# Mutating a nanobody against a cupredoxin domain-containing protein

The target, a cupredoxin domain-containing protein from Alphaproteobacteria: MAFGVCAAWAADTVTVSQSRRVFDPPQIDIVRGTTVRFVNDDGRLLHQVYTSSPTFSFDSGEQKPGATVEARFDKPGTFTVLCGIHPKMRLSVTVR

The starting nanobody, numbered sequentially along the chain: EVQLVESGGGLVQAGGSLRLSCVASGITVSTSILAWYRQPPGNERDWVATIHNGLNIYADSVKGRFTVSRDNAKNTLYLQMNSLEPEDTATYYCWDTDNEIWGQGTLVTVSS

Folding the sequences together gives this model.
Amino acid sequence: MAFGVCAAWAADTVTVSQSRRVFDPPQIDIVRGTTVRFVNDDGRLLHQVYTSSPTFSFDSGEQKPGATVEARFDKPGTFTVLCGIHPKMRLSVTVR
Amino acid sequence: EVQLVESGGGLVQAGGSLRLSCVASGITVSTSILAWYRQPPGNERDWVATIHNGLNIYADSVKGRFTVSRDNAKNTLYLQMNSLEPEDTATYYCWDTDNEIWGQGTLVTVSS
Repeated sequence: MAFGVCAAWAADTVTVSQSRRVFDPPQIDIVRGTTVRFVNDDGRLLHQVYTSSPTFSFDSGEQKPGATVEARFDKPGTFTVLCGIHPKMRLSVTVR
Repeated sequence: EVQLVESGGGLVQAGGSLRLSCVASGITVSTSILAWYRQPPGNERDWVATIHNGLNIYADSVKGRFTVSRDNAKNTLYLQMNSLEPEDTATYYCWDTDNEIWGQGTLVTVSS
């Protein structure tokens, strides 16, 4: 039996789309070490992803249409990911 | 009840400076995700800046000219605006992200 277990430790990637002033899906449940890939799937709108918490913060800056930003979530907890450009646009990320 | 009250707007010449205040009640500014937006005449509200904990982020159009800050003892959010230009003319609003509450706005007019 090969030690394919080492390959199983590669970080998972979950994709979240940004379009029409929403994150899709609007909530995700992931394990520590997961990379979330944010894709601006709008044809015209700028977007942004940021989160701010005591244990984890990041800011993508402005995302042009078609741009991709990745963030790895290494800390357990619930994080609200936001778009500053669109004030009601939010994603809930639960990290186990 | 959450309330946000902006003040400090007025008429200023291009190149000038102005500081806006947003006094909050019903929330604690030090732990809230708070932001400034502005609405130019006849346009939609545009994002200006957000502050939460140690995160201060800005729209590209104001980086280097505007600074968001807070005074936790006064439960007040500030926007320091330097090197003002006529394009900065707008009604400026304070926004509480979690409660989704706007202030009433304060008008800033920048003359050329």

All structures and binding effects here were computed, and none was measured.

## 1. Ile57 to Tyr and Trp95 to Glu

The binder's Ile57 (CDR2) lay against target Tyr50 and Asp59, and its Trp95 (CDR3) covered target Pro87 and Lys88. Against the starting design, the first reference, the pair was predicted to be a strongly affinity-reducing change. No reliable complex emerged. Crowding at 57 or loss of the indole surface could be responsible.

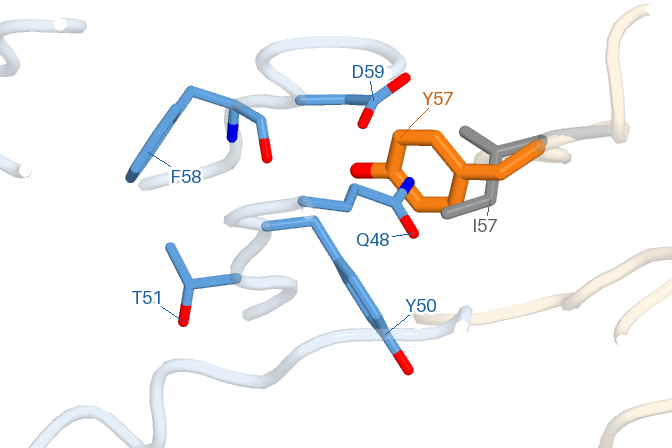
Ile57 to Tyr overlaid on the reference pose near target Tyr50 and Asp59, with the old side chain gray, the new one orange and target residues blue. Only one of the repeated predictions is pictured each time, with dashes for its possible hydrogen bonds; the text counts only contacts that most of the models share.

## 2. Thr97 to Ser

Thr97 in CDR3 touched target Leu82, and its backbone hydrogen-bonded to target Arg90. Serine rendered the binder less potent in the prediction. It bonded to Arg90 but left Leu82, suggesting that threonine's methyl group supplied useful hydrophobic contact.

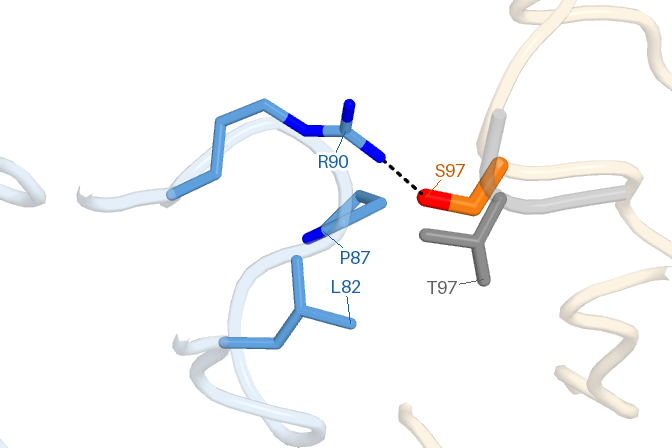
Thr97 to Ser, with target Leu82, Pro87 and Arg90.

## 3. His52 to Gln

His52 in CDR2 rested on target Ser52 and hydrogen-bonded to it through both backbone and side chain. With glutamine, the predicted strength of binding grew, and this variant became the reference. The pose shifted: Gln52 bonded to the backbone of target Ser52 and Thr80, and binder Ile33 reached Thr80, although binder Leu55 lost contacts. A flexible amide probably suited these backbone groups better than a rigid ring.

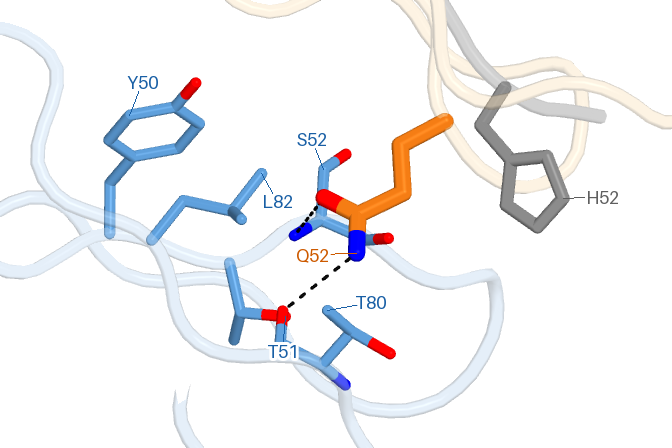
His52 to Gln, with the old binder overlaid on the new pose near target Ser52 and Thr80.

## 4. Ile57 to Leu

Ile57 now contacted target Tyr50, Ser52 and Asp59. Next to the reference, the leucine variant was predicted to bind far worse. Leu57 kept Tyr50 and Ser52 but lost Asp59. Since the two residues are isomers, shape probably mattered, perhaps isoleucine's branch at the beta carbon.

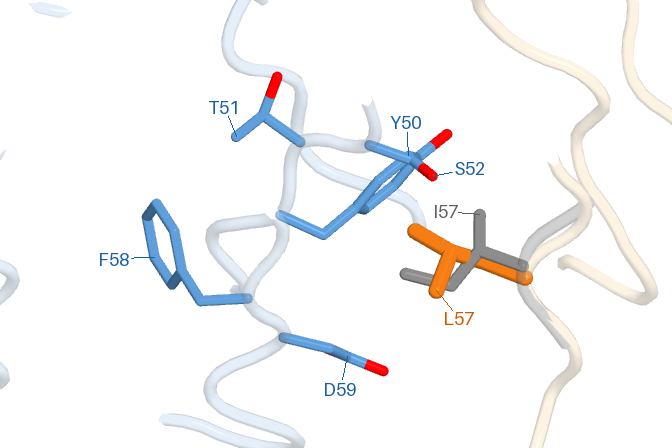
Ile57 to Leu, with target Tyr50, Ser52 and Asp59.

## 5. Asp98 to Asn

Asp98 in CDR3 formed a salt bridge with target Arg90. The mutation was affinity-neutral in the model, and the reference stayed. Asn98 hydrogen-bonded to the same arginine, so a neutral polar partner apparently sufficed.

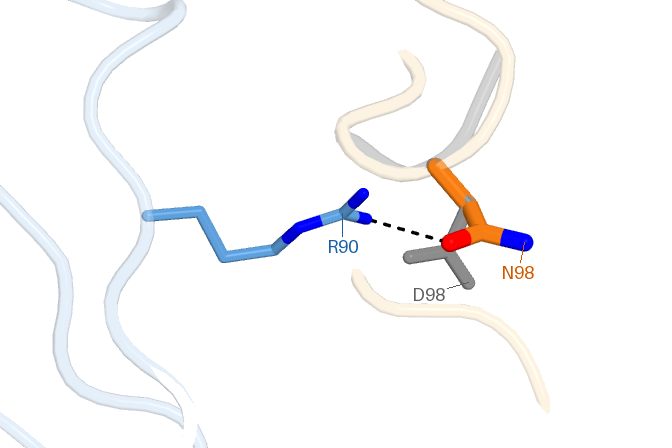
Asp98 to Asn, with target Arg90.

## 6. Gln52 to Glu

The binder's Gln52 bonded to the backbone of target Ser52 and Thr80. Glutamate rendered the binder far less potent by prediction, with no dependable docking. It has nearly the same shape, but its charged carboxylate cannot donate hydrogen bonds, a likely problem beside backbone carbonyls.

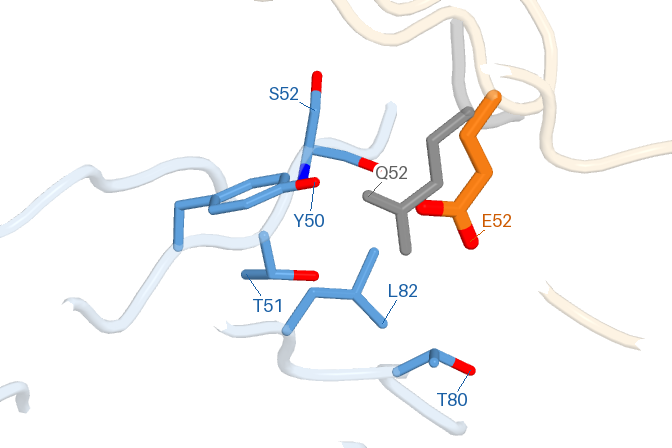
Gln52 to Glu overlaid on the reference pose, with target Ser52 and Thr80.

## 7. Thr50 to Ser

Thr50 in CDR2 leaned on target Tyr50 and hydrogen-bonded to it. For the serine variant, the computed strength of binding shrank sharply. Ser50 only grazed the tyrosine, and binder Trp47 lost it too, while Ile33 moved from target Thr80 to Leu82. In this background, the rearrangement apparently could not make up for the looser hold on Tyr50.

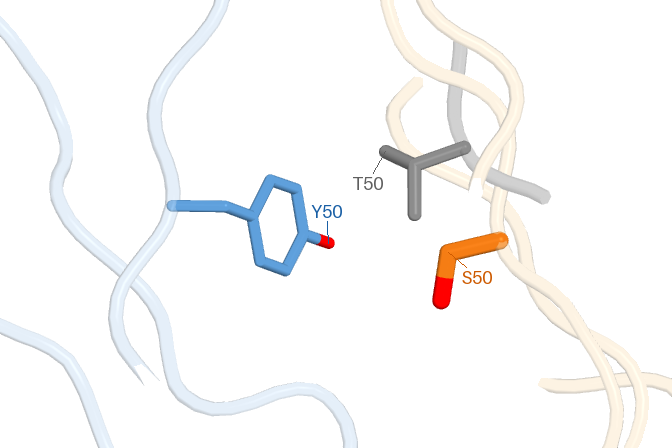
Thr50 to Ser, with target Tyr50.

## 8. Gln52 to Leu and Thr97 to Leu

The binder's Gln52 engaged target Ser52 and Thr80, while its Thr97 touched Leu82. Next to the reference, this variant was expected to bind far worse, and it could not be placed with confidence. Leucine cannot make the amide's hydrogen bonds and might be too bulky at 97, but the two effects could not be separated.

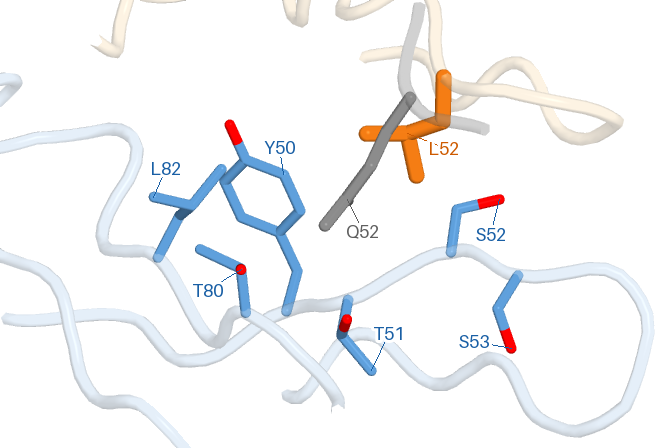
Gln52 to Leu overlaid on the reference pose, with target Ser52, Thr80 and Leu82.

## 9. Ile57 to Thr and Asp98 to Asn

The binder's Ile57 sat against target Tyr50, Ser52 and Asp59, and its Asp98 paired with Arg90. Together the mutations were a predicted affinity-enhancing change, and both entered the reference. Thr57 stayed against Tyr50 and Asp59 and added a hydrogen bond to Ser52, while Asn98 bonded to Arg90. Because Asn98 alone had been neutral, the gain probably came from threonine, which keeps the beta branch and adds a hydroxyl.

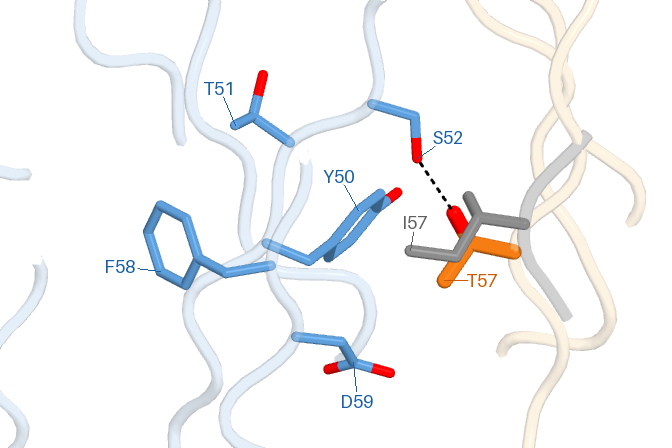
Ile57 to Thr, with target Tyr50, Ser52 and Asp59.

## 10. Thr57 to Glu

The binder's Thr57 touched target Tyr50 and Asp59 and bonded to Ser52. Glutamate rendered the modelled binder much less potent, leaving no trustworthy pose. It removed the beta branch and would put a negative charge beside Asp59, both plausible causes.

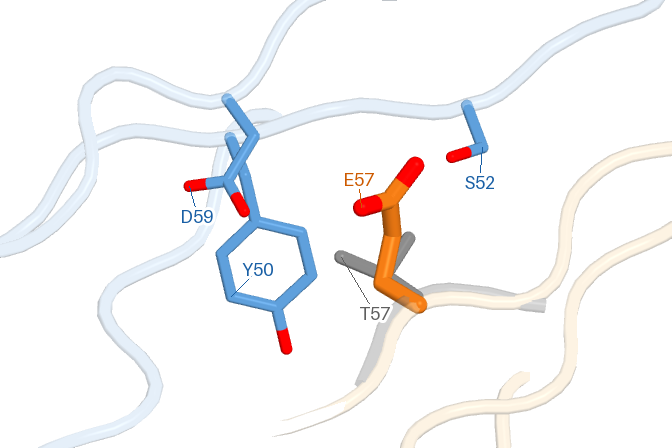
Thr57 to Glu overlaid on the reference pose, with target Tyr50, Ser52 and Asp59.

## 11. Thr50 to Ser

The binder's Thr50 still rested on and bonded to target Tyr50, now in a design carrying Thr57 and Asn98. This time the predicted strength of binding grew, and Ser50 joined the reference. Serine itself only brushed target Tyr50 and Gly84, but binder Gln52 gained contact with Tyr50 and a backbone bond to Ser52, and Ile33 reached Leu82 without leaving Thr80. The smaller residue may have let its neighbors settle closer. The contrast with variant 7 shows how much a mutation can depend on its background.

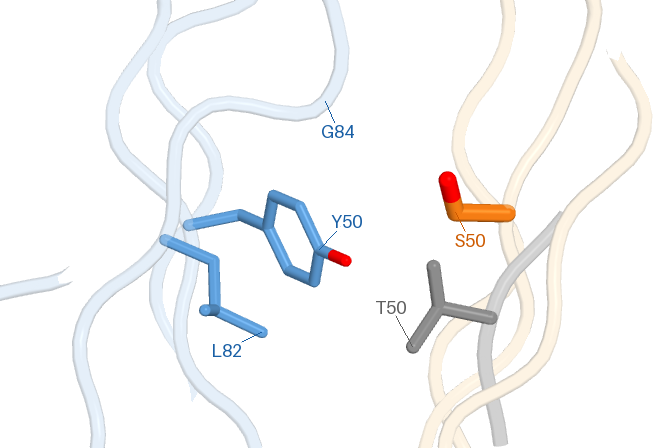
Thr50 to Ser, with target Tyr50, Leu82 and Gly84.

## 12. Glu100 to Asn

Glu100 in CDR3 lay along target Lys88 and formed a salt bridge with Arg90. Next to the reference, the variant was computed to bind far worse, without a credible complex. With Asp98 already replaced, this basic patch may have needed the remaining acid, or simply its longer reach.

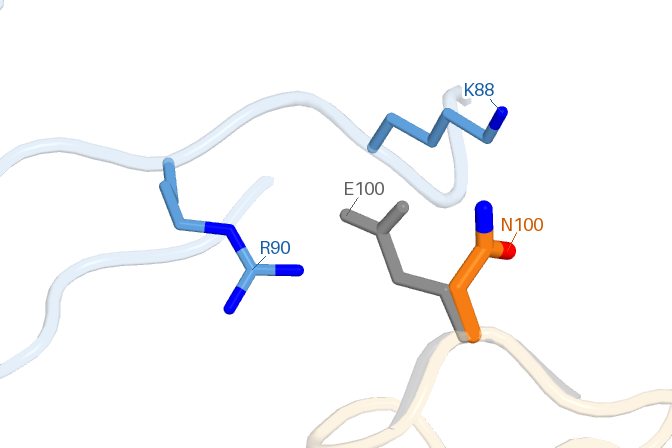
Glu100 to Asn overlaid on the reference pose, with target Lys88 and Arg90.

## 13. Gly54 to Gln and Ala59 to Glu

In CDR2, Gly54 made only glancing contact with target Ser52, as did Ala59 with target Glu62. The pair was predicted to be a heavily affinity-reducing change, and no convincing pose was found. Repulsion is a plausible cause, since binder Asp60 already sat near Glu62, but Gln54 could also have contributed.

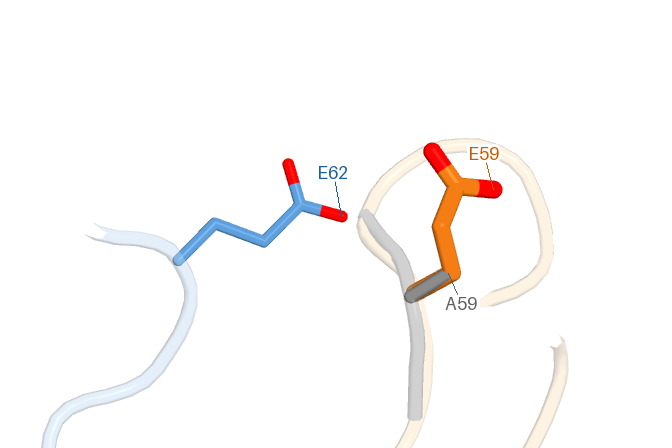
Ala59 to Glu overlaid on the reference pose, with target Glu62.

## 14. Ser50 to Gly

The binder's Ser50 lightly touched target Tyr50 and Gly84. Glycine was predicted to render the binder less potent. Binder Asn53 and Trp47 picked up contacts, but Ile33 lost target Leu82, Trp47 lost Ile85 and Gln52 lost Tyr50. A small side chain probably helped hold these neighbors in place.

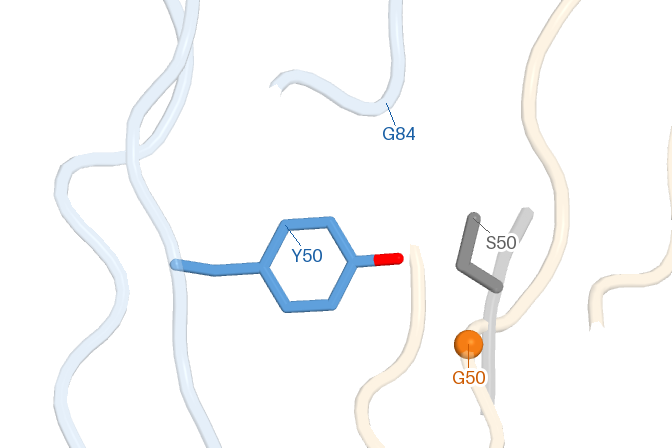
Ser50 to Gly, with target Tyr50 and Gly84.

## 15. Gly54 to Asn

The binder's Gly54 sat at the fringe of the interface, just reaching target Ser52. With asparagine, the expected strength of binding grew, making this the reference. Asn54 itself hardly touched the target, but neighboring Asn53 gained a hydrogen bond to Ser52. The benefit may have been indirect, as asparagine tolerates glycine-like turns and could have steadied the loop.

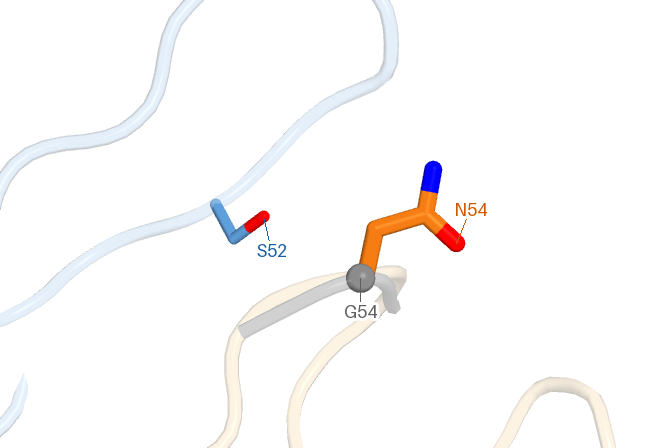
Gly54 to Asn, with target Ser52.

## 16. Gln52 to His and Leu55 to Ile

In CDR2, Gln52 contacted target Tyr50, Thr51 and Ser52 and bonded to the backbone of Ser52 and Thr80, while Leu55 touched Tyr50, Ser52 and Asp59. Next to the reference, the variant was predicted to bind worse. His52 held only Ser52, and Ile55 traded Tyr50 and Asp59 for target Ser57. A new salt bridge from binder Glu44 to target Arg21 apparently did not compensate. The result agreed with variant 3, although either mutation could have contributed.

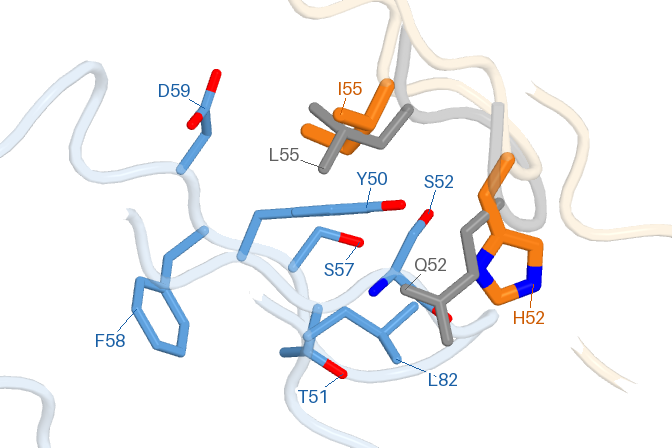
Gln52 to His and Leu55 to Ile, with target Tyr50, Ser52, Ser57 and Asp59.

## What this target wants

Variant 15 was the best overall, with a confidently modelled interface and far stronger predicted binding than the start. It carried Ser50, Gln52, Asn54, Thr57 and Asn98.

Final sequence: EVQLVESGGGLVQAGGSLRLSCVASGITVSTSILAWYRQPPGNERDWVASIQNNLNTYADSVKGRFTVSRDNAKNTLYLQMNSLEPEDTATYYCWDTNNEIWGQGTLVTVSS

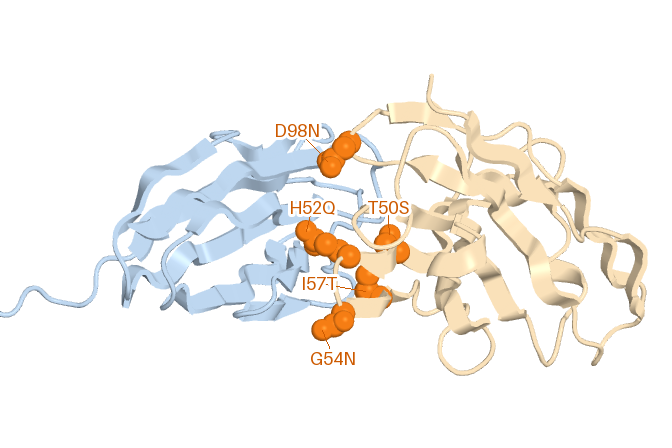
The final complex, with the target pale blue, the binder pale orange and the mutated side chains as orange spheres.

Along the target's Tyr50 to Ser52 strand, the predictions favor neutral hydrogen-bonding residues in CDR2. They prefer Gln at binder position 52, reaching the target backbone, and a compact, beta-branched residue at 57, where Thr finally bonded to target Gln48 and Asp59. Asn is favored over Gly at 54. Ser is favored at 50, but only in the background carrying Thr57 and Asn98.

Around target Leu82 to Lys88, the modelled interface rests on nonpolar contact from binder Ile33, Tyr37, Trp47, Trp95, Thr97 and Trp102, though only Thr97 was tested alone. By target Arg90, position 98 accepts Asp or Asn. With Asn there, the predictions favor keeping Glu100, although in the final model it only lay against Lys88.

The predictions argue against acids at binder positions 52 and 57, Leu at 57, Gly at 50 and Ser at 97, and more tentatively against extra negative charge near target Glu62.